# Substitutions in a minibinder against a DUF559 domain-containing protein

Our target is a DUF559 domain-containing protein from Hyphomicrobiales.

Target sequence: MPHQPVAPAKRRFARSLRREPTEAEDRLWHELRGRRLDRIKFRRQVPVGKFIADFICAEARLIVEIDGSQHADSDYDRERDAELKARGFRVLRFWNDDVLRDLNAVCDTIIAYVRDGSLQPWR

Starting binder: MSEKELLSLLLVGEFYERMMRIIRALEKIVERRKKAGEKLTKEDREKILRGKRVLKQEASQARQKFKKENPELVERKVKELRKKIEELVAQ

Every structure and outcome here is computed rather than measured.

## Round 1: Q64->H

Relative to the starting binder, our first working design, Q64->H leaves the predicted association with the target about the same. Q64, on the binder's second helix, rests against the target's W95, and histidine does likewise. Elsewhere, binder R21 gains a hydrogen bond to target S118, while binder K56 stops packing against target D102. Either side chain seems adequate here, and we keep Q64.

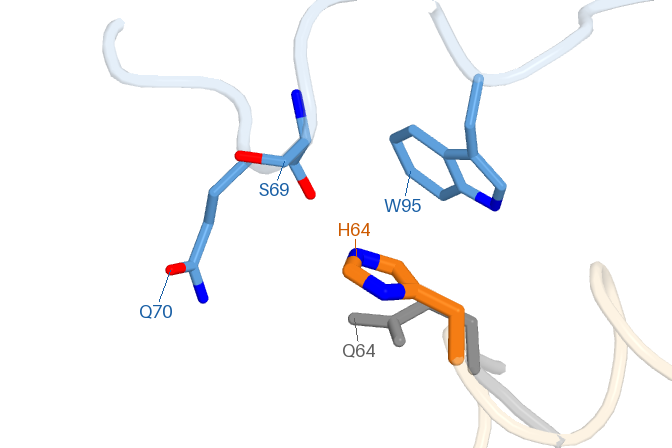
Q64->H, with the old side chain in gray, the new one in orange, and target residues S69, Q70 and W95 in blue. Each close-up shows one of several predicted models, with close polar atoms joined by dashes; only those that persist from model to model count as bonds in the text.

## Round 2: R21->K

R21->K renders the binder more potent in its predicted binding. This first-helix position keeps its positive charge, and neither arginine nor lysine holds a steady contact with the target, so the contacts don't explain the gain. K21 enters the working design.

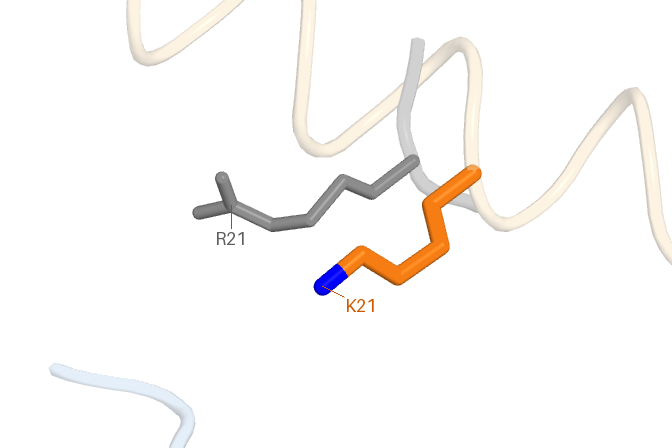
R21->K, with no target residue near enough to be drawn.

## Round 3: F15->S

We set the F15->S variant against the working design, and its predicted binding is far inferior. F15, on the first helix, lies against the target's W122. With serine, the binder has no reliable placement on the target. A small hydroxyl side chain presumably cannot replace the broad, nonpolar surface that a phenyl ring offers a tryptophan. F15 stays.

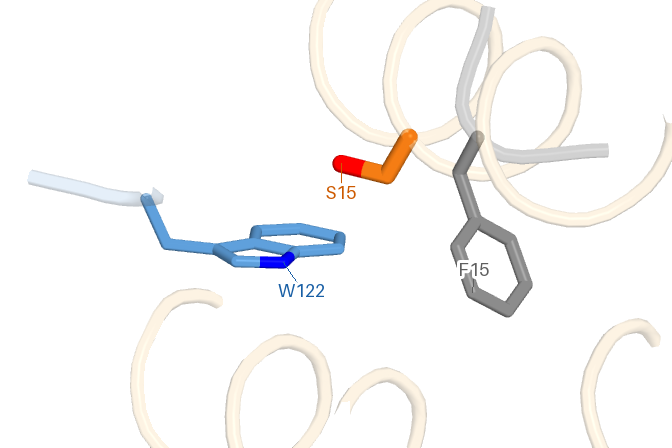
F15->S beside target residue W122.

## Round 4: K56->Y

The computed verdict on K56->Y: probably a much worse binder. K56, on the second helix, forms a salt bridge with the target's D102. Tyrosine swaps that flexible positive charge for a bulky neutral ring, and no convincing complex emerges. The lost charge is a plausible cause, though we cannot separate it from the added bulk. We retain K56.

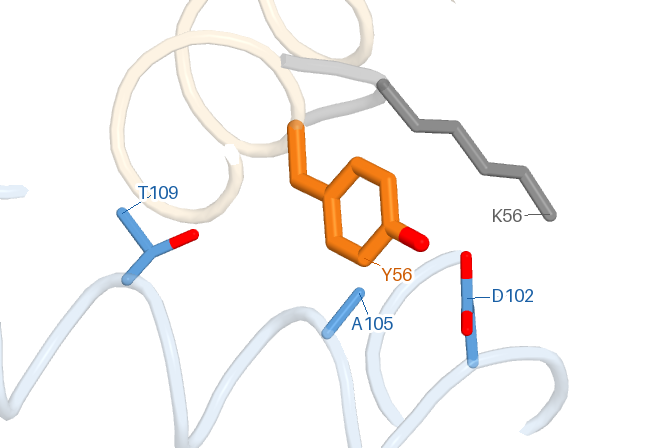
K56->Y with target residues D102, A105 and T109.

## Round 5: L11->Y

As a result of L11->Y, the binder loses predicted affinity. Leucine at this first-helix position only grazes the target's W122, and tyrosine does no more. The larger ring buys no extra packing, and the contacts leave the decline unexplained. L11 remains.

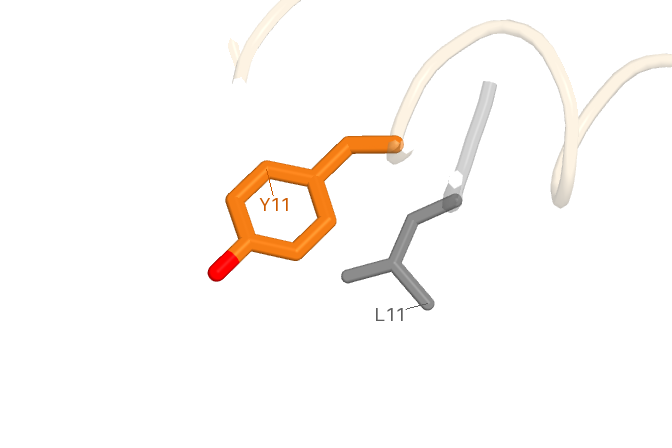
L11->Y, with no target residue close enough to appear.

## Round 6: Q61->Y

In the Q61->Y variant, predicted recognition of the target is far better. Q61, on the second helix, hydrogen bonds to the target's R123 and the backbone of R93, and touches W122. Tyrosine packs against the target's R93, F94, W95, W122 and R123. It also hydrogen bonds to target D67 and makes a backbone hydrogen bond with W95.

Why might that help? This patch offers aromatic rings and long arginine side chains, all good partners for a flat ring, along with a carboxylate suited to a hydroxyl. Other contacts adjust too. Binder I22, V54 and Q57 pick up target L119, T109 and V106, respectively, while binder R18 loses its hydrogen bond to target Y113 and binder R53 lets go of target N104 and A105. We carry Y61 forward with K21.

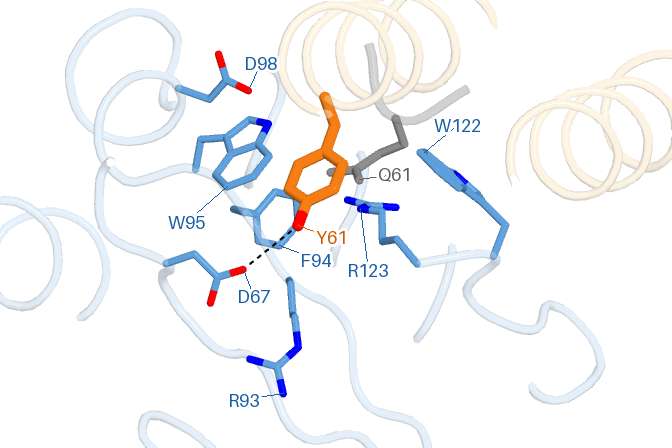
Q61->Y among target residues D67, R93, F94, W95, D98, W122 and R123.

## Round 7: F15->D

Relative to the working design, F15->D greatly weakens the predicted association. The ring that meets the target's W122 gives way to a short, charged side chain, and we get no dependable binding geometry. Aspartate and serine thus tell a similar story: this position appears to need substantial nonpolar surface, even with Y61 present. We keep F15.

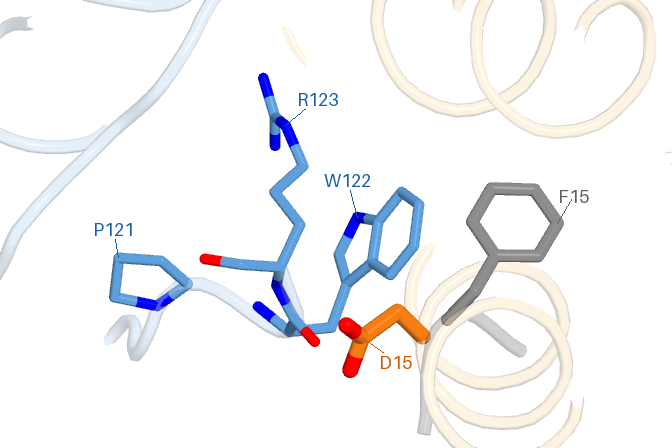
F15->D laid onto the working design's pose, with target residues P121, W122 and R123.

## Round 8: R53->K

R53->K renders the binder less potent in its modelled binding. R53, on the second helix, packs against the target's D108 and forms a salt bridge with it. Lysine preserves both interactions and also reaches target A105, while binder R50 gains its own salt bridge to D108.

Farther along, however, binder Q57 loses a hydrogen bond to target R123, and binder K65 loses contact with target W95. Those losses may outweigh the gains, which suggests that conserving a charge need not conserve the fit. R53 stays.

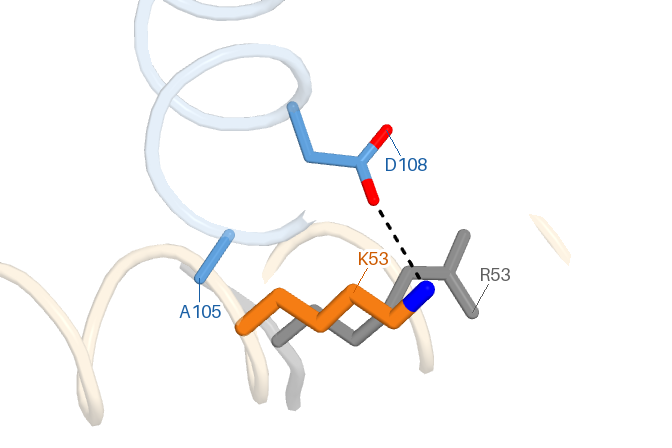
R53->K beside target residues A105 and D108.

## Round 9: Q57->E

Set against the working design, the Q57->E variant shows far inferior predicted binding. Q57, on the second helix, nestles against the target's F94, A105 and V106 and hydrogen bonds to its R123. With glutamate, the complex cannot be modelled with confidence. The shape is nearly identical, but a neutral amide becomes a negative charge. Burying that charge against nonpolar residues, near the target's acidic D98, is likely costly. We retain Q57.

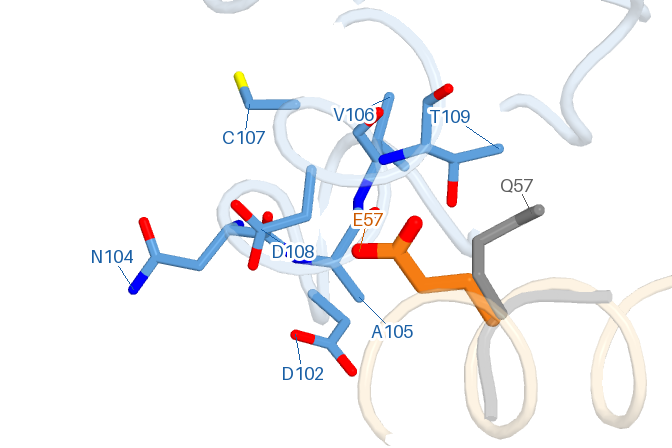
Q57->E laid onto the working design's pose, with target residues including D102, A105, V106 and D108.

## Round 10: Y61->V

For Y61->V, the prediction reads: probably a far worse binder. Tyrosine spans the target's aromatic patch and hydrogen bonds to its D67, whereas the valine variant has no well-defined placement. Valine is short, has no hydroxyl and branches close to the backbone, so it probably cannot reach the same partners. Y61 remains.

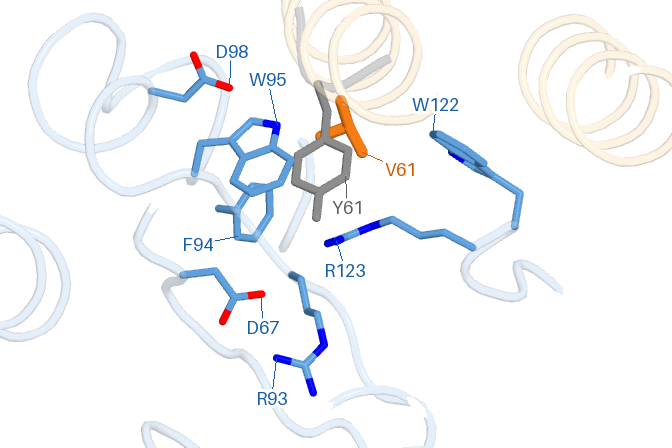
Y61->V with target residues including D67, F94, W95 and W122.

## Round 11: F66->L

As a result of F66->L, computed affinity falls. F66, on the second helix, leans on the target's W122, while leucine makes no lasting target contact. Binder K21 and R53 gain some packing, but binder Q57 loses target V106 and R123, and binder E58 loses its salt bridge to R123. Being hydrophobic seems insufficient here without the reach of the ring. We keep F66.

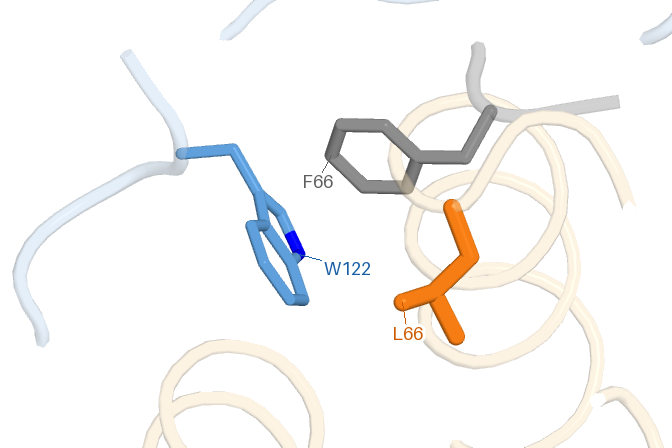
F66->L beside target residue W122.

## Round 12: S60->T

In the S60->T variant, predicted recognition of the target is far poorer. S60, on the second helix, hydrogen bonds to the target's D98. Threonine still has a hydroxyl, yet yields no trustworthy arrangement of the two proteins. Its extra methyl group may crowd the site or turn the hydroxyl away. S60 stays.

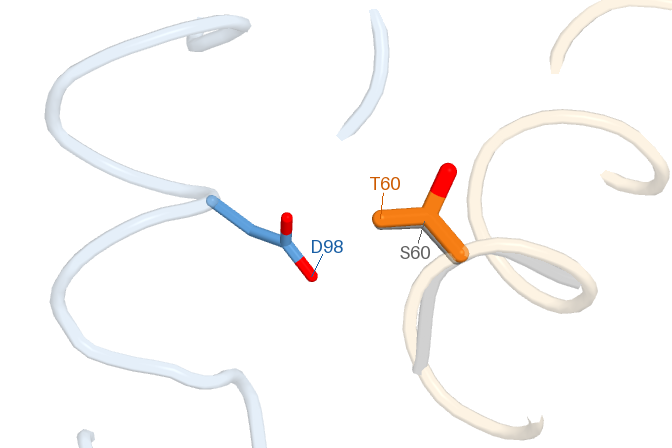
S60->T laid onto the working design's pose, with target residue D98.

## Round 13: S60->H

Relative to the working design, S60->H sharply weakens the modelled association. Histidine gives up serine's hydrogen bond to target D98 and rests against target R101 instead. Binder Q57 now hydrogen bonds to D98, and binder E14 touches target W122, but these additions apparently fail to compensate. Again we retain serine.

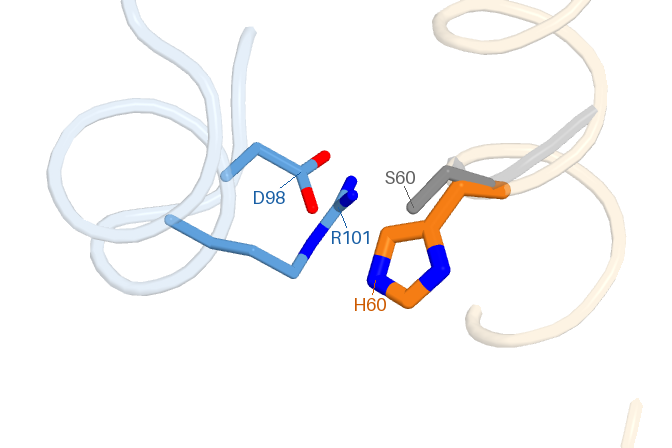
S60->H with target residues D98 and R101.

## Round 14: S60->N

S60->N is predicted to render the binder far less potent. Asparagine loses the bond to target D98 and finds no steady partner on the target. The binder shifts, and its I22, Q57 and K65 lose contacts with target L119, R123 and W95, respectively. Threonine, histidine and asparagine can all form hydrogen bonds, so the likely requirement is a donor as small as serine. S60 remains.

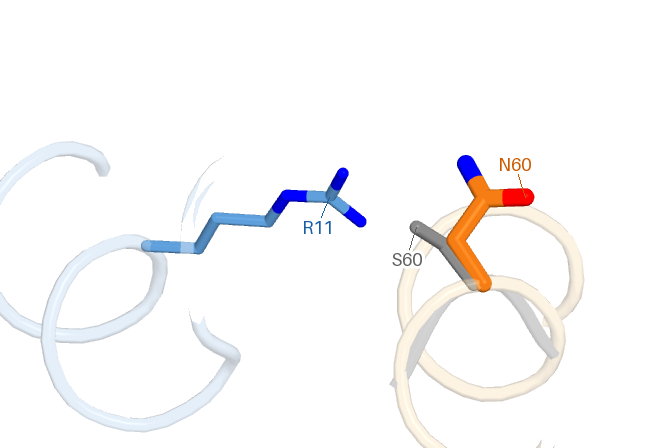
S60->N, with the old binder laid onto the new pose and target residue R11 drawn.

## Round 15: Y61->L

We compare the Y61->L variant with the working design and find its computed binding far inferior. Leucine still touches the target's W95 and W122, but lacks tyrosine's hydrogen bonds and its packing against R93, F94 and R123. Binder Q57 also trades target A105, V106 and R123 for D98. Together with valine, this suggests that an aliphatic side chain does only part of tyrosine's job. We keep Y61.

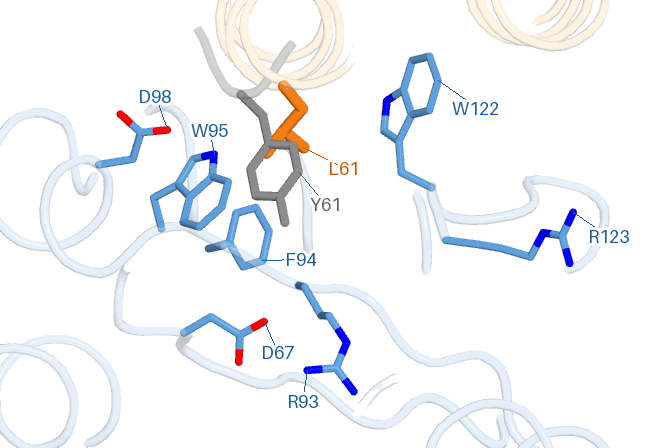
Y61->L with target residues including D67, R93, W95 and W122.

## Round 16: R18->V

The computed verdict on R18->V: probably a better binder. R18, on the first helix, packs against the target's Q120 and W122 and hydrogen bonds to the Q120 backbone. Valine keeps only the W122 contact.

Around it, binder E14 meets target W122, binder K21 meets target L119, and binder R50 forms a salt bridge with target D108, although binder K65 leaves target W95. A compact nonpolar side chain may let the first helix settle more snugly, repaying the lost hydrogen bond. V18 joins the working design.

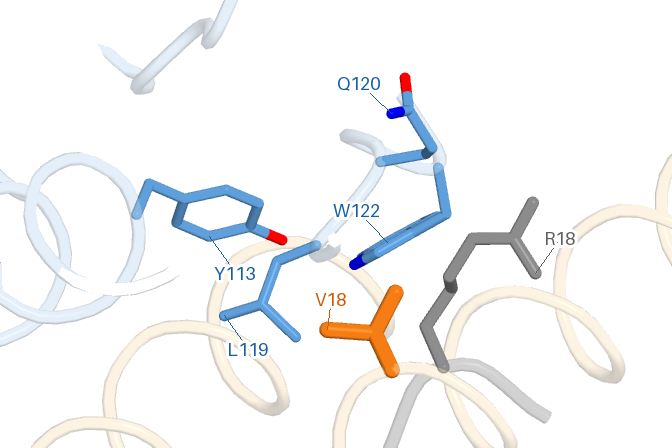
R18->V with target residues Y113, L119, Q120 and W122.

## R18->V + R21->K + Q61->Y

The best design overall carries these three substitutions. It is predicted to bind far better than the start, through a confidently modelled interface.

Final binder: MSEKELLSLLLVGEFYEVMMKIIRALEKIVERRKKAGEKLTKEDREKILRGKRVLKQEASYARQKFKKENPELVERKVKELRKKIEELVAQ

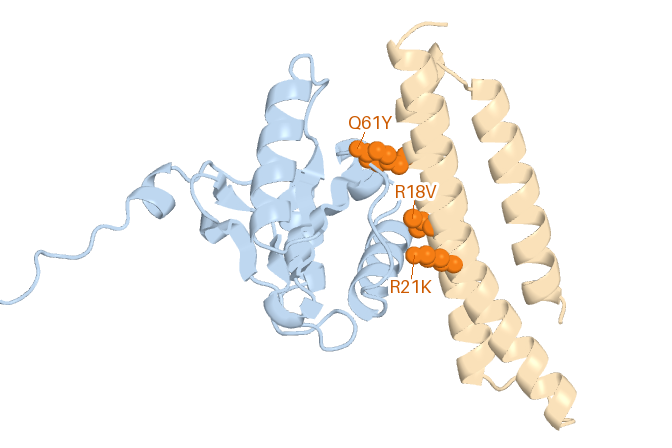
The whole final complex, with the target in pale blue, the binder in pale orange and the side chains from R18->V + R21->K + Q61->Y as orange spheres.

So what does this target want? The predictions favor surrounding its W122 with nonpolar side chains: rings at binder positions 15 and 66, and a compact valine at 18. At binder position 61 they favor tyrosine, which covers the target's aromatic patch while hydrogen bonding to its D67.

Along the binder's second helix, they favor precise partners for the target's acidic residues: a small serine at 60 and a neutral glutamine at 57 for D98, lysine at 56 for D102, and arginine at 53 for D108. Binder position 64 accepts glutamine or histidine, and lysine is preferred to arginine at 21, for no clear structural reason.

The changes to avoid, by these predictions, are small polar residues at 15, aliphatic replacements at 61 or 66, tyrosine at 11 or 56, lysine at 53, a negative charge at 57, and added bulk at 60.